# Mutating a minibinder against ribosomal protein uS11

The target is small ribosomal subunit protein uS11 from Prochlorococcus marinus.

Target sequence: MAKPTKKTGSKKTKRNVPNGVAHIQSTFNNTIVSIADTAGEVIAWSSAGASGFKGARKGTPFAAQTAAEAAARRALEQGMRQIEVLVRGPGSGRETAIRALQVAGLEITLIRDVTPLPHNGCRRPKRRRV

Starting binder: SRAAFERLLRYVRRLGAEGAELTQAEHDRIWRLLSDVVRAGGSLQDVHEAWEENLSDRNMRAFERYMQSR

All structures and outcomes here are computed predictions, and none has been checked by experiment.

## R39W, L44M and E64R

With R39W, L44M and E64R, the binder is likely far poorer than the template, our starting design. In the template, L44 on helix 3 nestles among target residues H23, Q25, I32, S34 and W45. The binder's R39 (helix 2) hydrogen bonds to the target's A39 backbone, and its E64 (helix 4) rests against target A50. The mutant has no reliable placement, so the damage can't be traced to one site.

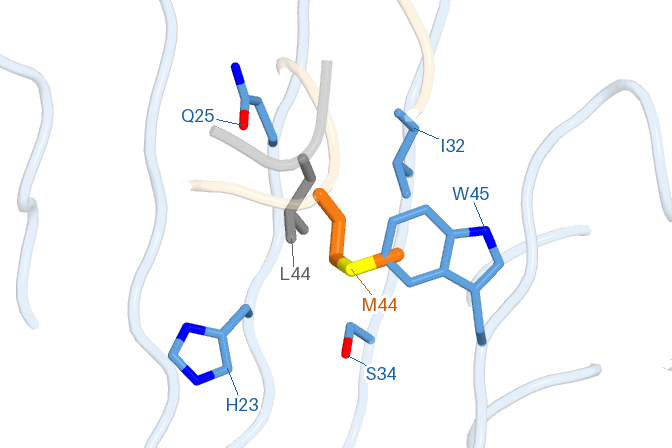
L44M overlaid on the template's pose near target H23, Q25, I32, S34 and W45, with the old side chain gray, the new one orange and target residues blue. Only one of the repeated predictions is pictured each time, with dashes for its possible hydrogen bonds; the text counts only contacts that most of the models share.

## L44F, Q68H and R70L

When L44F, Q68H and R70L enter the template, predicted binding is greatly weakened, and no convincing pose emerges. Near the binder's tail, Q68 had a backbone hydrogen bond to target R74, while R70 sat close to the like-charged target R15. Removing that repulsion ought to help, but a phenyl ring may be too bulky for leucine's spot.

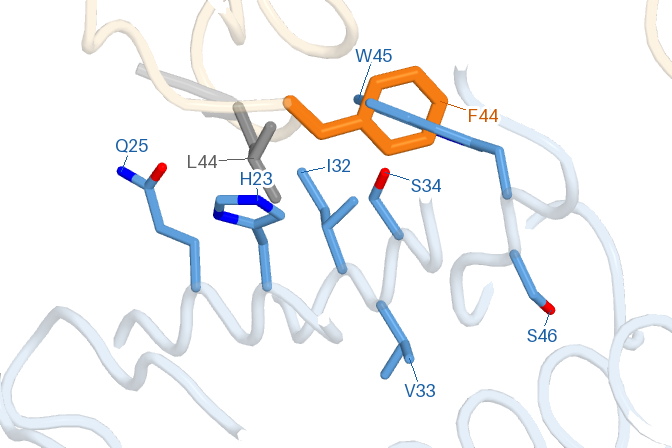
L44F overlaid on the template's pose among target H23, Q25, I32, S34 and W45.

## R39V and G42D

Swapped into the template, R39V and G42D are expected to impair binding. Valine lacks the reach and donor groups of the arginine that bonded to target A39. The binder's loop residue G42 only grazed target R88, and although aspartate could pair with that charge, the model finds no dependable pose.

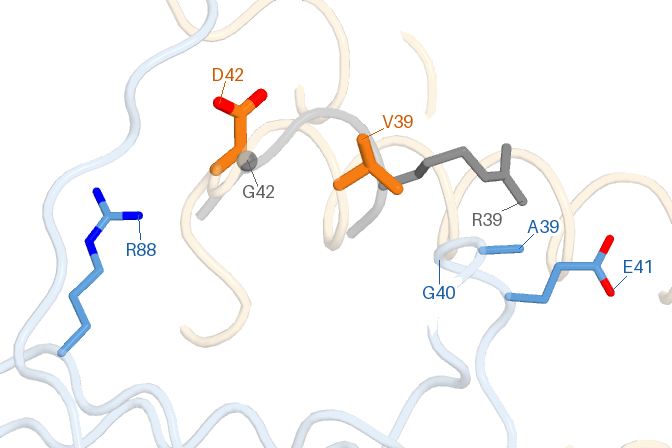
R39V and G42D with target A39, G40, E41 and R88.

## R39Q, L44S and E64K

If R39Q, L44S and E64K are tested, they should come out far behind the template. Serine gives up most of the greasy surface that leucine laid against target I32 and W45, a plausible cost. But the mutant also shortens binder residue 39 and reverses the charge at 64, and its placement is too uncertain to separate these effects.

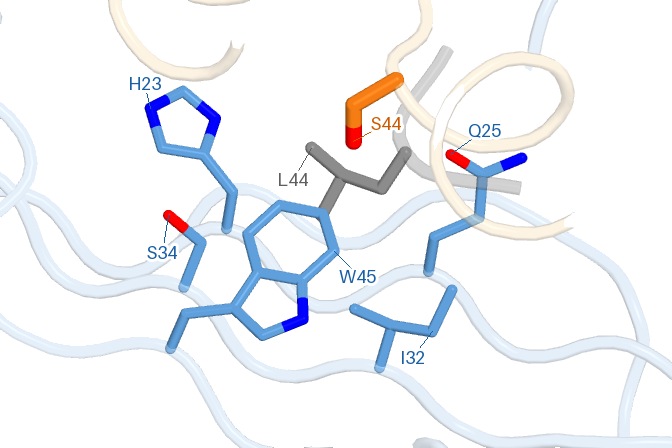
L44S overlaid on the template's pose beside target H23, Q25, I32, S34 and W45.

## L34Y, H48A and E64P

L34Y, H48A and E64P likely make a poorer binder, again without a trustworthy pose. The binder's L34, on helix 2, leaned on target V42 and W45, where tyrosine may be too large. Alanine can't replace the hydrogen bond from H48, on helix 3, to target N30, and proline may disrupt helix 4.

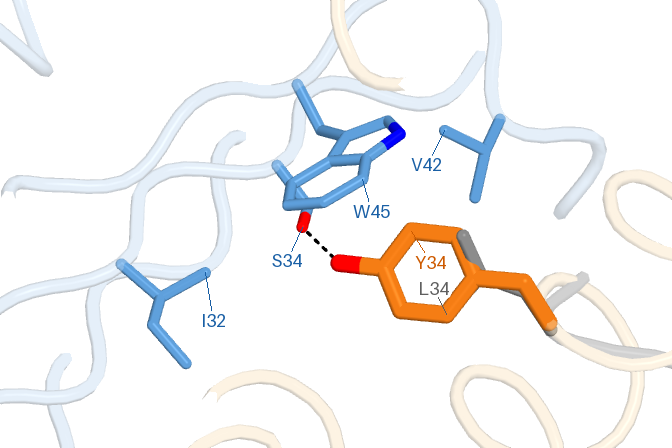
L34Y beside target I32, S34, V42 and W45.

## R39V and R61D

With R39V and R61D introduced, modelled binding is weakened and the pose becomes uncertain. R61, on binder helix 4, had no lasting target contact. Every mutant lacking R39 has now fallen behind, which suggests its bond to the target's A39 backbone matters, though it never changed alone.

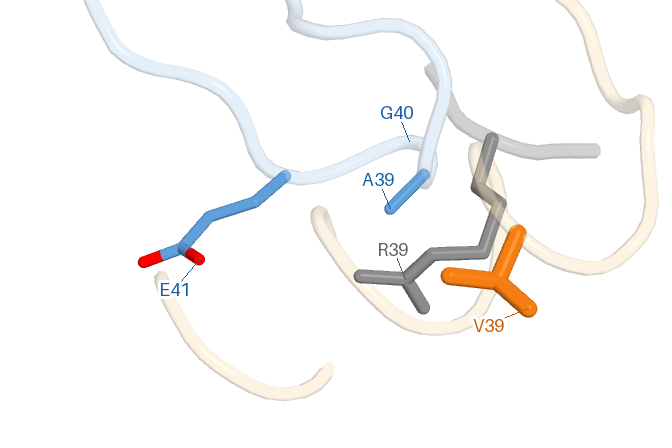
R39V next to target A39, G40 and E41.

## L44Y, Q45P and R70H

Together, L44Y, Q45P and R70H are predicted to impair binding severely. Binder Q45, early in helix 3, touched target Q25 and T27 and bonded to Q25 through its backbone. Proline has no backbone NH to donate, and tyrosine may crowd position 44. With no settled pose, both explanations are inferences.

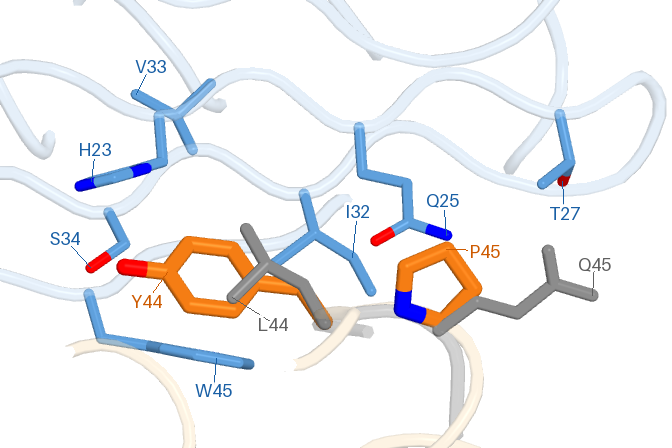
L44Y and Q45P overlaid on the template's pose near target H23, Q25, T27, I32 and W45.

## L44I, Q45E and W51F

If L44I, Q45E and W51F are tested, they should come out ahead of the template. All three lie on helix 3, and the pose shifts. I44 keeps leucine's packing on target H23, Q25, S34 and W45, but loses I32 and the backbone bond to Q25. E45 hydrogen bonds to Q25 and lies against the positively charged target R88. F51 covers target W45, as the tryptophan did.

The binder's H48 and F63 now reach W45 too, while its S43 loses a bond to Q25. Conservative swaps seem to let the helices resettle around the target's tryptophan, though no single mutation can claim the gain. This mutant becomes the template.

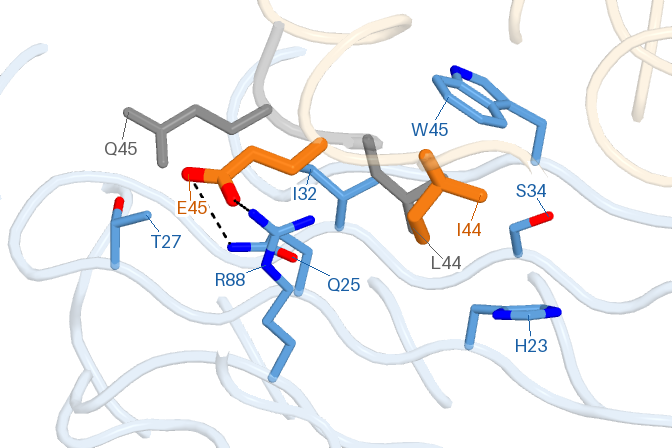
L44I and Q45E with target H23, Q25, S34, W45 and R88.

## L34F, E45T and H48F

L34F, E45T and H48F likely give a far poorer binder, which the model can't place reliably. Phenylalanine at 48 cannot hydrogen bond to target N30, and threonine at 45 may be too short to bond to target Q25. Binder position 34 again receives a ring that may not fit.

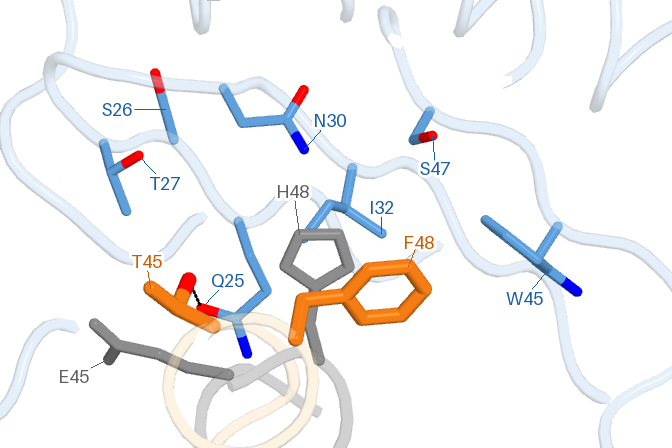
H48F and E45T near target Q25, T27, N30, I32 and W45.

## W31R and H48Y

When W31R and H48Y are introduced, predicted binding improves. On binder helix 2, W31 lay against target E41 and bonded to the V42 backbone, whereas R31 only brushes V42. Y48 trades histidine's hydrogen bond to target N30 for broader packing across N30, I32, W45 and S47. Elsewhere, binder S35 meets target E41, and I44 picks up target I32.

A large ring with a polar tip may suit this partly polar patch, though the two mutations aren't separated. Both carry forward into the new template.

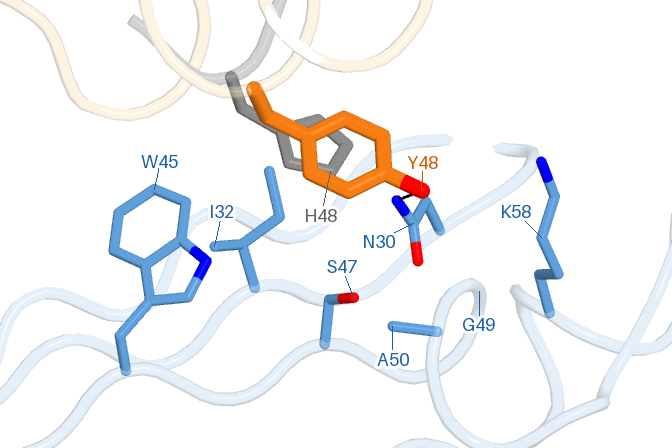
H48Y among target N30, I32, W45 and S47.

## A20G, E53D and M67F

Swapped in together, A20G, E53D and M67F leave expected binding about the same. Binder positions 20 (a loop) and 53 (helix 3) make no consistent target contact. On helix 4, F67 reproduces methionine's packing along target V42, I43, A44 and W45 and its backbone bond to R74. The template stays.

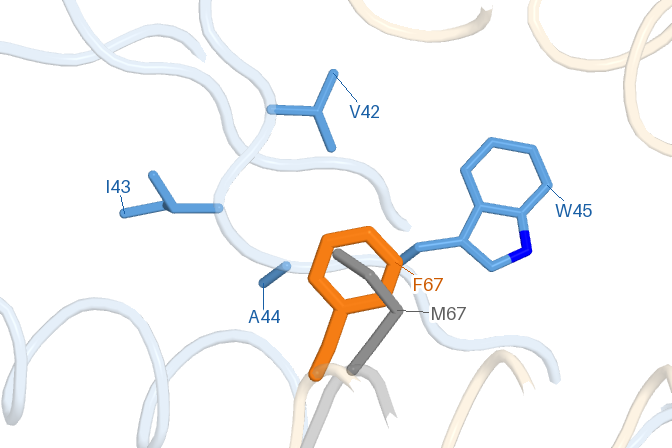
M67F against target V42, I43, A44 and W45.

## E45A and M67L

If E45A and M67L are tested, they should land far behind the template. Alanine still touches target Q25 but cannot keep glutamate's hydrogen bond. L67 holds only target W45, losing V42, I43, A44 and the bond to R74, perhaps because leucine has less reach. Binder R39 also lets go of target A39, and E64 of target S46 and the S47 backbone, so the interface loosens well beyond the mutations.

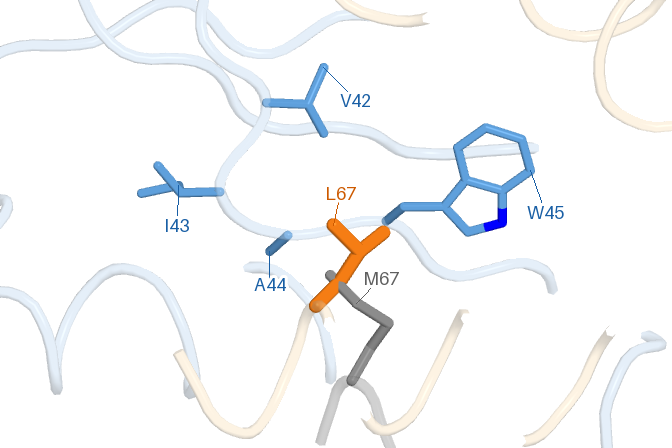
M67L beside target V42, I43, A44 and W45.

## E49R, M67F and Q68D

E49R, M67F and Q68D likely make a better binder than the template. F67 keeps methionine's contacts and adds packing on target R74. Residue 68 leaves target A70, and as aspartate it just grazes R74, where a negative charge could be welcome. Binder position 49, on helix 3, has no persistent contact before or after.

M67F brought no gain in its earlier company, so its partners may matter here, but the contacts don't clearly show how. All three join the template.

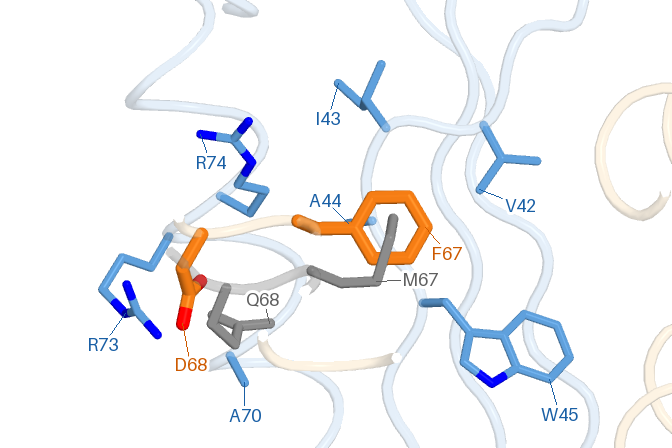
M67F and Q68D with target V42, I43, A44, W45, A70 and R74.

## F51Y and R70K

With F51Y and R70K introduced, modelled binding is much weaker. Y51 still sits on target W45. At the binder's tip, R70 skimmed target R74, while K70 forms a backbone hydrogen bond to target Q78. Binder V38 even gains contact with target H23. These contacts don't explain the drop.

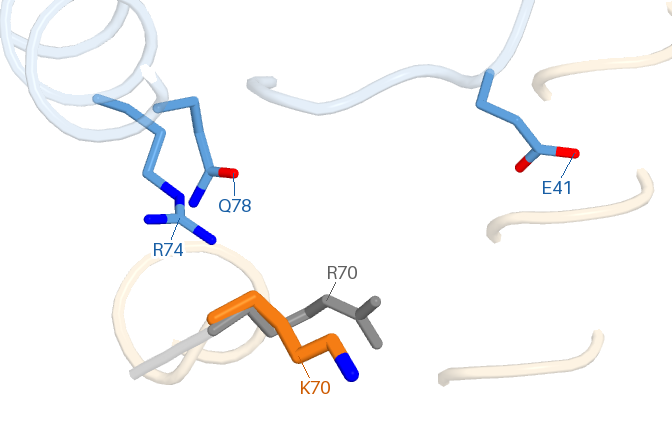
R70K near target E41, R74 and Q78.

## E45L, F63W and D68Q

The E45L, F63W and D68Q changes are predicted to impair binding sharply. L45 touches target Q25 and T27 but loses the hydrogen bond. On helix 4, the bulkier W63 hardly meets target W45, which phenylalanine covered, and Q68 grazes target R74 without aspartate's charge.

Binder R61 loses target A50 and E64 loses the S47 backbone, suggesting that helix 4 sits less snugly. A new backbone bond from binder G41 to target R88 apparently can't compensate.

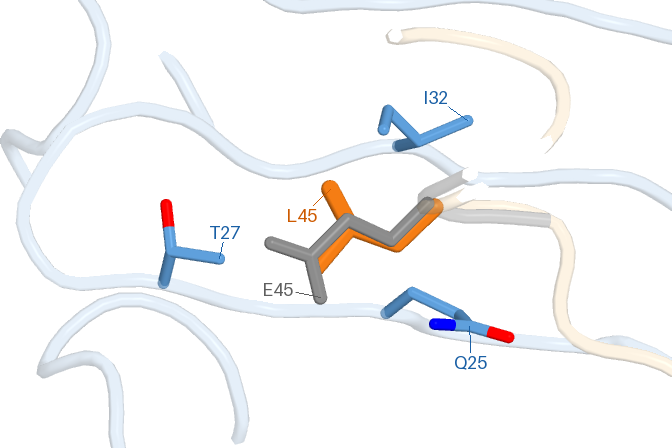
E45L beside target Q25, T27 and I32.

## A20G and E53D

If A20G and E53D are tested, they should come out level with the template, which is kept. Neither binder position engages the target, although F67 slips off target R74. This suggests the pair was also neutral earlier, and that M67F did little by itself on that template.

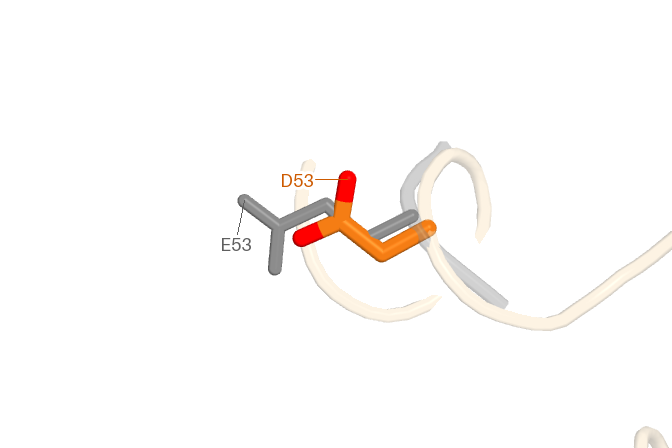
E53D, with no target residue close enough to draw.

## E45D, E52R and F67Y

E45D, E52R and F67Y likely yield a far poorer binder, with no credible pose. E52, on binder helix 3, formed a salt bridge with target K58, which arginine would repel. Aspartate may fall short of target Q25, and tyrosine brings a hydroxyl to the largely nonpolar stretch from target V42 to W45. Any of these could contribute.

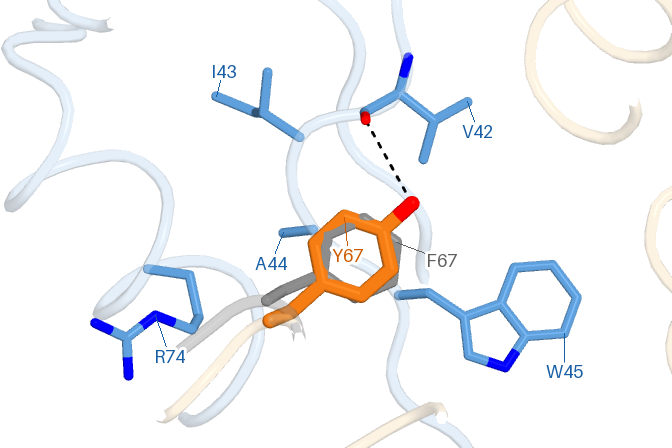
F67Y against target V42, I43, A44, W45 and R74.

## The final design

The best design carries W31R, L44I, Q45E, H48Y, E49R, W51F, M67F and Q68D, and is predicted to bind far better than the start, with a confidently modelled interface.

Final binder: SRAAFERLLRYVRRLGAEGAELTQAEHDRIRRLLSDVVRAGGSIEDVYRAFEENLSDRNMRAFERYFDSR

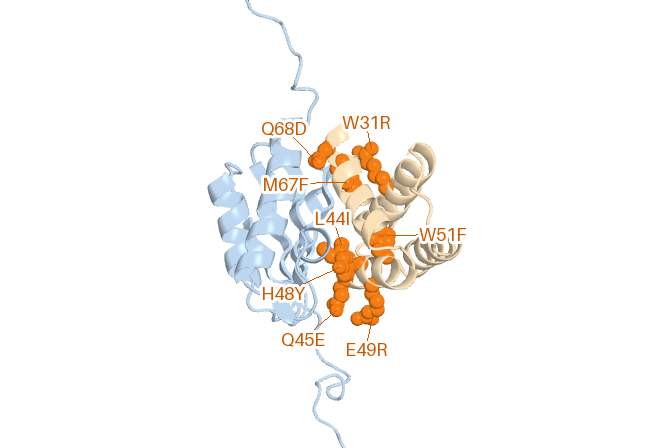
The final complex, with the target pale blue, the binder pale orange and side chains that differ from the start as orange spheres.

## What this target wants

The predictions favor a hydrophobic cluster around the target's W45, built from binder L34, I44, V47, Y48, F51, F63 and F67. Position 44 does best with a medium, branched aliphatic side chain, and 48 with tyrosine, which in the final model both packs and hydrogen bonds to target N30. At 67, phenylalanine or methionine spans target V42 to W45.

Around that cluster, the predictions favor long polar side chains. In the final model, binder E45 bonds to target Q25, R39 to the A39 backbone and E64 to S47. Binder R31 forms a salt bridge with target E41, as does E52 with target K58.

They disfavor rings at binder positions 34 and 44, larger rings at 63, leucine or tyrosine at 67, short or nonpolar residues at 45, and replacing R39, E52 or E64. Since mutations came in groups, these are patterns across mutants, and no single one is proven harmful.